Mutational analysis of a minibinder against GreA

The target is GreA, a bacterial transcription elongation factor that helps stalled RNA polymerase resume by stimulating cleavage of the transcript.

Target sequence: MTDTYLTRAGHAKLSEDLKALMKQKAQLSLDIGEAREKGDLKENAEYHSAKEKMGEVMGRIGQIQDKLQSAKIIEEMDIPKDTVAIGTTVGLEDSDGDTVEYTLVGEDESDPNEGKISVQSPLGSGLLGRKSKETVEIQLPNGPRTFKILKVTRTP

The starting design is a helical minibinder of 73 residues: SRAFNRVVRRLQEGVARGEPDLDLLRRTYEKQGNPKVYDRFEAEYKKAKSKAEKLRLARRSIKNLVLLYDIQQ

Structure prediction before any mutation:
């Protein structure tokens, strides 16, 4: 079983995105129905385009619904101080001994340019809940990466 | 992407010959949307007192570039 961890702001944004997608789905349903009723060969291309978009929209709706159903809101959890969480800065050491430091933030506060990564990013989600001194393998789009968590710093 | 991997390879080759291509590294960070990450690297790089330390910093920055690429996918 895989828990989905969200900030309050992240949960609210997914809820808003779901509402927008449901509205888009409704409009696409109307567009598809109109295209079928006309029966025009020119409208076959519009029909196929709308059907393709509907598939994408429905897929995204399902993803968001799954996340919201399994969501745990981080701000409501009692997390130990040495544990990676929202608002912690994490020092990481790779297998070569080189270090990098990131602050874990909510999705809307993500700014890699300032060293702030989302808890929903592949790296952020893999670090969330882990403890200092732990060695973790993180699944990234281009393959697994191994890091040692050197330090977890919280600001009260 | 194949284009990004090619840039990374060129950057790594420059470090390996002792001649880091800082201009290419800067431009690549800029395309990625992370110019301040490059600026912080460059500040450390210019302060480094040995060529060995400069090369280590450049190698580390290339790895950071790749990591940021991965998490932004």

The site on GreA combines an acidic cluster (D94, D96 and D98), a largely nonpolar patch (V100, Y102, L123 and F147), and loops spanning P112 to E114 and L140 to N142. The binder's third helix and the loop before it meet the first of these loops, and its fourth helix covers the rest. All structures and binding outcomes here come from computational prediction, and none is measured. Each mutant is made from, and compared with, the incumbent, the best design up to that point.

1. If K63→W + L67→V is made, binding is predicted to be far poorer. In the fourth helix, K63 forms salt bridges with the target's D94, D96 and D98, while L67 rests on Y102, L123 and F147. The mutant has no reliable modelled position on GreA. Losing the charge and shortening the nonpolar side chain could each be responsible.

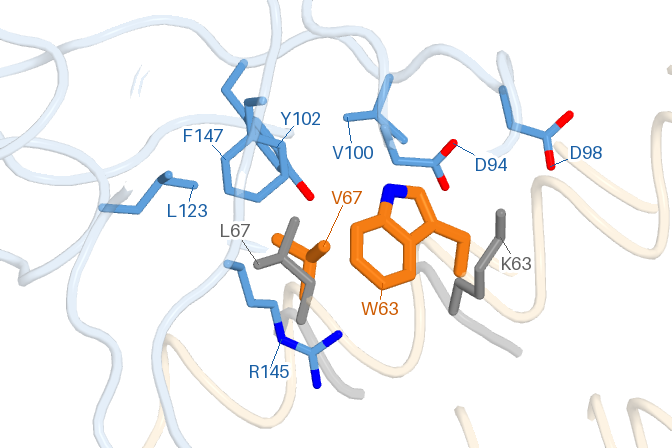
K63→W + L67→V near GreA D94, D98, Y102, L123 and F147, with old side chains in gray, new ones in orange and target residues in blue. In every panel, a dashed line is a polar contact in that particular model; the text follows the consensus of the predictions, so the two can differ.

2. Relative to the incumbent, R56→L is predicted to bind worse. R56, earlier in the same helix, forms a salt bridge with the target's D98, which leucine only grazes. The binder's R60 picks up a salt bridge to D98, but this apparently does not make up for the lost charge.

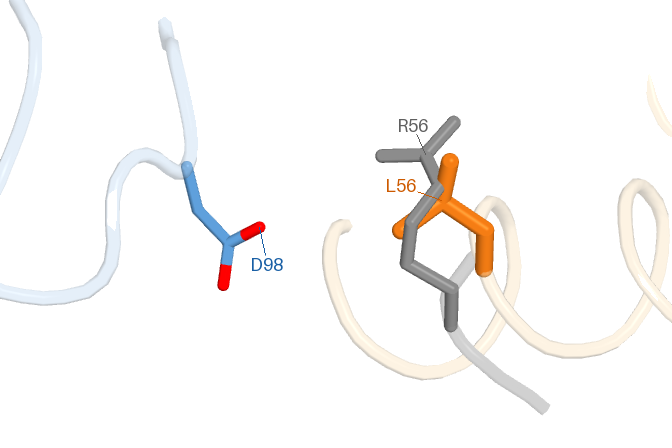
R56→L beside GreA D98.

3. The expectation is that R60→K leaves binding about unchanged. Both side chains lie against the target's D98, and lysine adds a hydrogen bond to the backbone of T99. The charge is conserved, and the extra bond brings no clear benefit here.

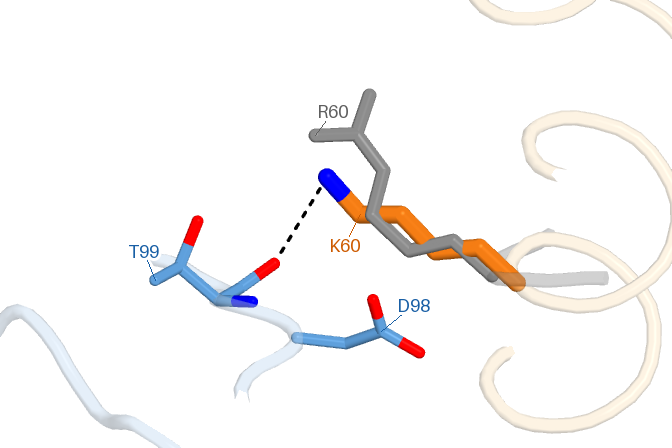
R60→K with GreA D98 and T99.

4. For R40→L + K63→R, predicted affinity falls sharply, and the binder cannot be placed with confidence. Leucine cannot supply the hydrogen bond that R40, in the third helix, donates to the backbone of the target's N113. Arginine keeps the charge at position 63, but its larger, flat tip may fit the aspartate cluster poorly. The two effects cannot be separated.

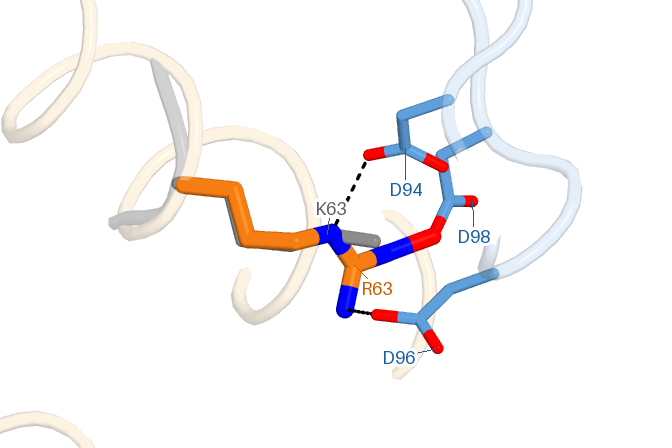
K63→R facing GreA D94, D96 and D98.

5. The prediction for L68→K is greatly reduced binding. L68, in the fourth helix, sits against the ring of the target's Y102, and with lysine no dependable binding geometry emerges. This single mutation suggests that the position needs nonpolar packing and tolerates a positive charge badly.

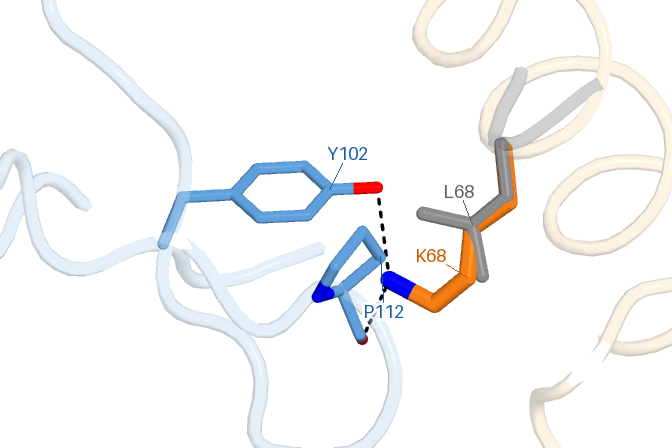
L68→K near GreA Y102 and P112.

6. With V37→T + D70→H, binding is expected to be poorer. In the third helix, threonine replaces valine's packing on the target's N113 with hydrogen bonds. Near the end of the fourth helix, histidine keeps aspartate's contacts with P141 and N142 but not L140. The binder's L67 gains L140 and loses Y102, while I71 loses L123. The disturbed nonpolar packing may outweigh the new polar contacts.

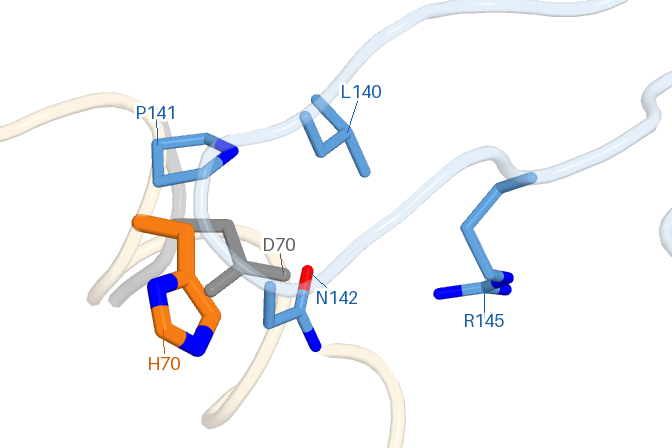
D70→H with GreA L140, P141, N142 and R145.

7. Compared with the incumbent, N34→L + N64→E is predicted to bind better. In the loop before the third helix, leucine gives up a hydrogen bond to the backbone of the target's N113 but still lies against P112 and N113. In the fourth helix, the longer glutamate keeps the hydrogen bond to Y102 and adds packing on V100 and Y102. The binder's D70 gains a backbone hydrogen bond to N142 and leaves L140, and I71 leaves I117. Either mutation could account for the gain, and both pass into the new incumbent.

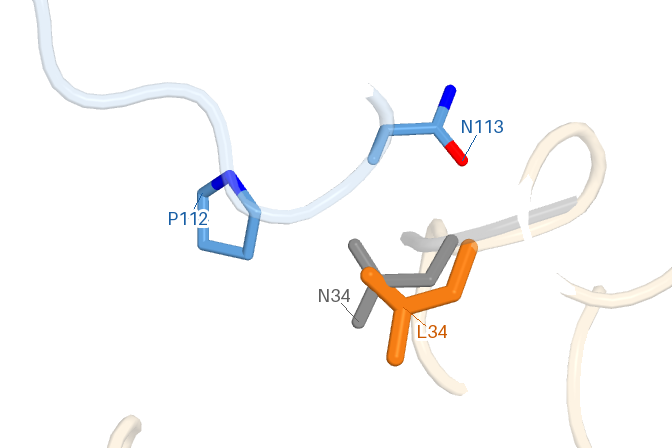
N34→L against GreA P112 and N113.

8. E64→Q + L68→T is expected to weaken binding. Glutamine still touches the target's V100 but loses both the packing and the hydrogen bond to Y102. Threonine hydrogen-bonds to Y102 in place of leucine's packing. Neither position now covers the ring, a plausible cause of the decline.

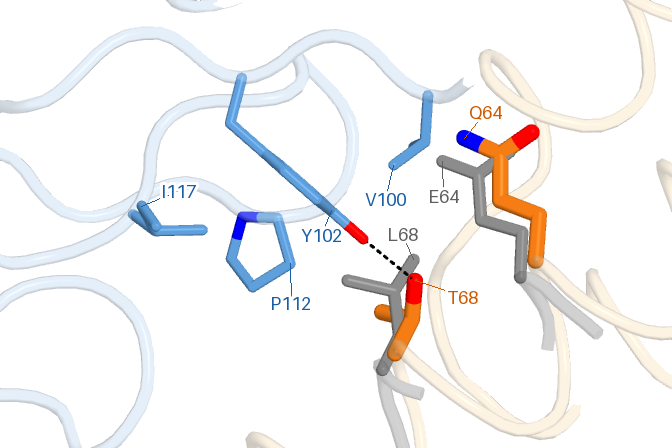
E64→Q + L68→T near GreA V100, Y102, P112 and I117.

9. For R60→Q, predicted affinity stays roughly level. Glutamine remains against the target's D98 and hydrogen-bonds to the backbone of T99, as lysine did. A positive charge therefore seems dispensable at position 60.

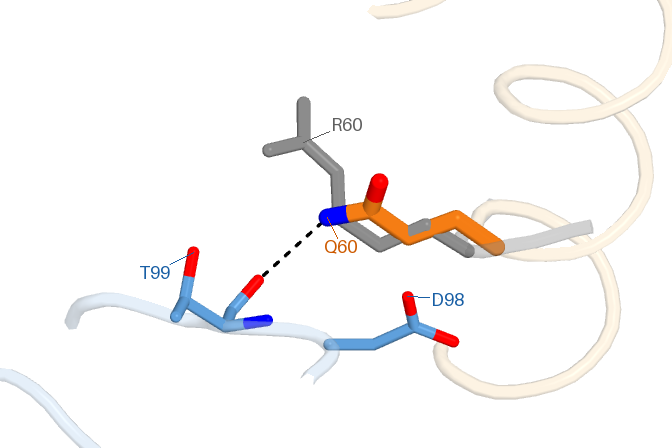
R60→Q with GreA D98 and T99.

10. The prediction for R60→K, now alongside L34 and E64, is enhanced binding, and the mutant becomes the incumbent. Lysine again keeps the contact with the target's D98 and adds the hydrogen bond to T99. The same contacts brought no clear gain in mutants 3 and 9, so they do not explain the improvement, which may depend on the surrounding sequence.

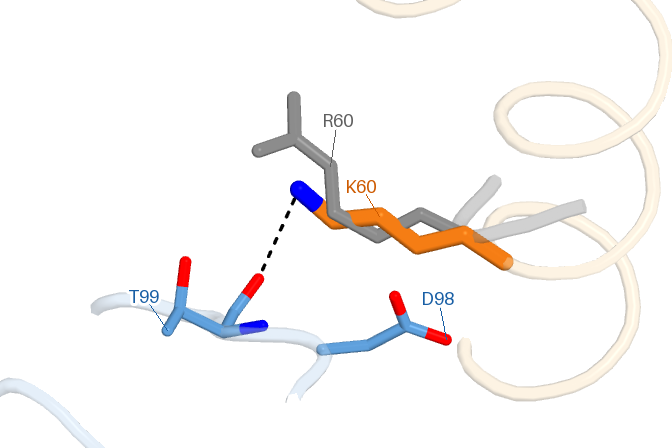
R60→K alongside GreA D98 and T99.

11. If E64→Q + L68→D is made, modelled binding is poorer. Both new side chains hydrogen-bond to the target's Y102, but position 64 no longer packs on V100, nor position 68 on Y102. The binder's I71 and Q73 gain contacts with Y102 and P141, while L34 and K36 lose packing on N113 and E114. As in mutant 8, a hydrogen bond seems a poor substitute for leucine, although E64→Q may share the cost.

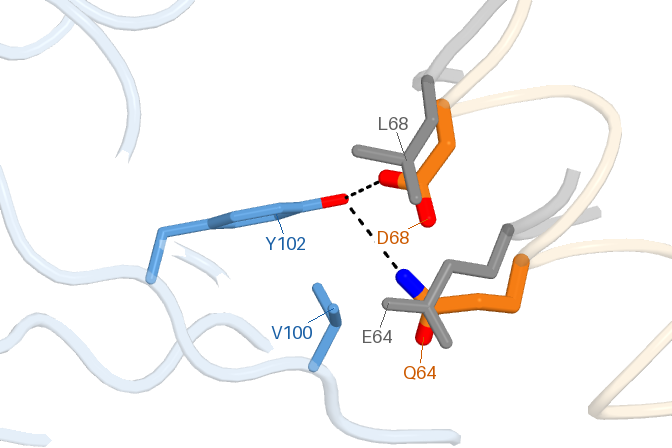
E64→Q + L68→D with GreA V100 and Y102.

12. Relative to the incumbent, K60→D + D70→F is predicted to bind far worse, with no trustworthy complex. Aspartate at position 60 would put a negative charge beside the target's D98. Phenylalanine cannot keep D70's hydrogen bond to the N142 backbone and may crowd the loop from L140 to N142. Either could be decisive.

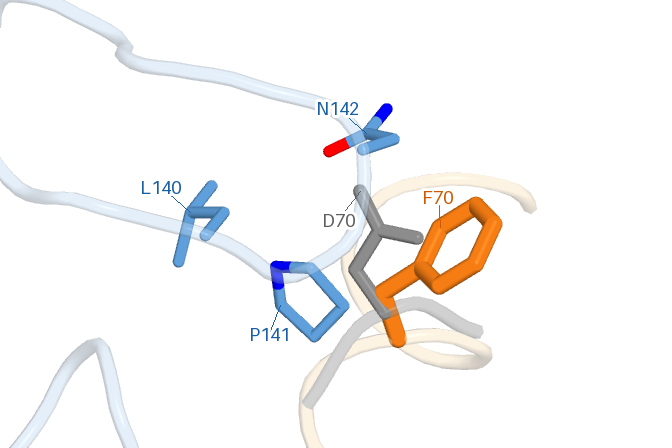
D70→F near GreA L140, P141 and N142.

13. The expectation is that L34→V + D70→E leaves binding much the same. Valine preserves the packing on the target's P112 and N113. Glutamate stays against L140, P141 and N142, hydrogen-bonds to N142 and reaches R145 to form a salt bridge, while the binder's K36 loses packing on E114. The new salt bridge yields no net gain in this pair, and the incumbent stands.

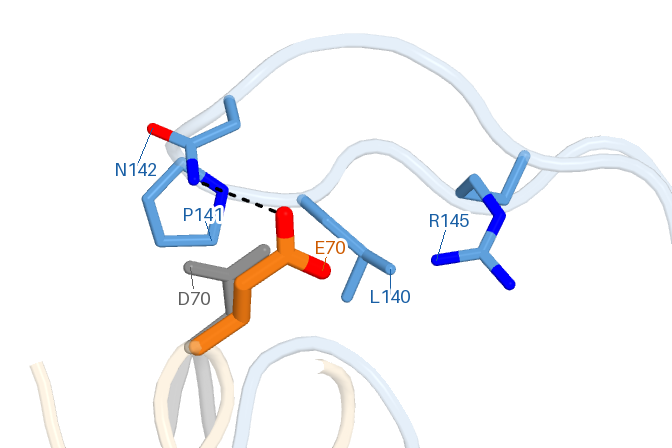
D70→E with GreA L140, P141, N142 and R145.

14. For R56→W + V66→I, predicted affinity goes down. Tryptophan reduces the salt bridge with the target's D98 to a hydrogen bond. Position 66 in the fourth helix is peripheral, with valine just brushing N142 and isoleucine just brushing R145. Given mutant 2, the lost charge is the likelier cause.

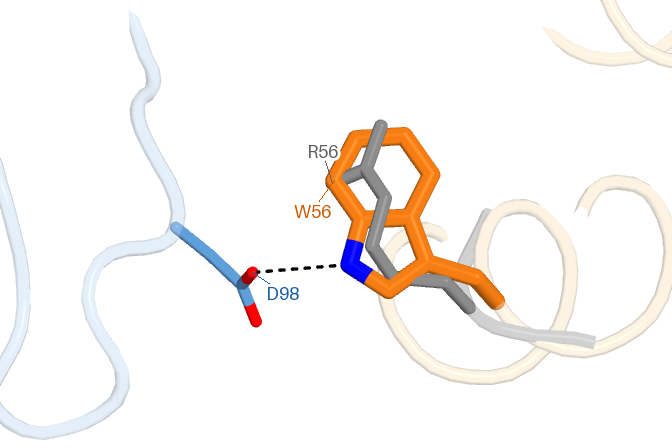
R56→W beside GreA D98.

15. The prediction for K36→R is little effect on binding. In the third helix, arginine keeps the salt bridge with the target's E114, the packing on N113 and the hydrogen bond from its own backbone to N113. Only the packing on E114 is lost, so either basic residue appears to serve.

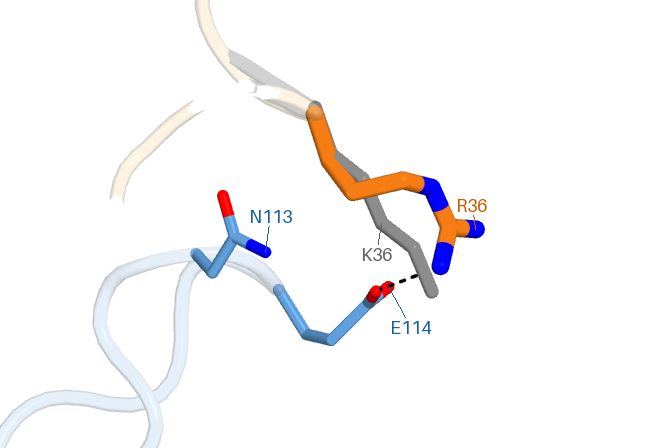
K36→R with GreA N113 and E114.

16. With K63→H, binding is expected to be far poorer. Histidine touches the target's D96 and hydrogen-bonds to D98, but all of lysine's salt bridges disappear, as does the one between the binder's R56 and D98. Shorter and mostly uncharged, histidine probably cannot satisfy the acidic cluster. This mutant isolates position 63 and suggests that it also contributed to the losses in mutants 1 and 4.

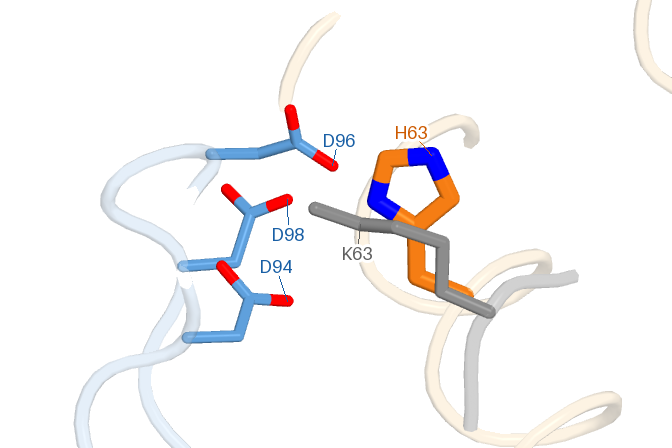
K63→H facing GreA D94, D96 and D98.

The best design overall is mutant 10, which carries N34→L + R60→K + N64→E. It has a confidently modelled interface and is predicted to bind far better than the starting design.

Final sequence: SRAFNRVVRRLQEGVARGEPDLDLLRRTYEKQGLPKVYDRFEAEYKKAKSKAEKLRLARKSIKELVLLYDIQQ

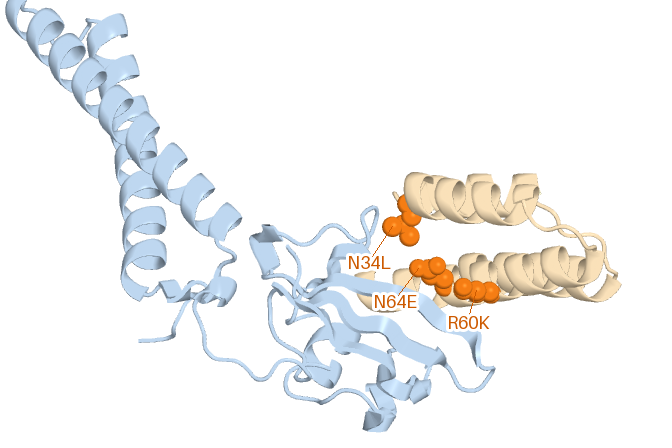
The final complex, with GreA in pale blue, the binder in pale orange and the side chains that differ from the start as orange spheres.

The predictions favor a binder that meets GreA's acidic cluster with positive charge, above all lysine at position 63, supported by arginine at 56. Lysine does best at 60, where arginine and glutamine are also workable and an acid is suspect. On the nonpolar patch, they favor keeping L68 against Y102, with L67 and I71 covering Y102, F147 and L123, and glutamate at 64 reaching V100 and the Y102 hydroxyl. At the flanking loops, the preferred residues are leucine or valine at 34, a basic residue at 36, and aspartate or glutamate at 70, with V37 and R40 retained against N113. The clearest things to avoid are replacing K63, removing the charge at 56 and putting a polar or charged residue at 68. Aromatic side chains at 70 also look unfavorable, although they appear only in paired mutations.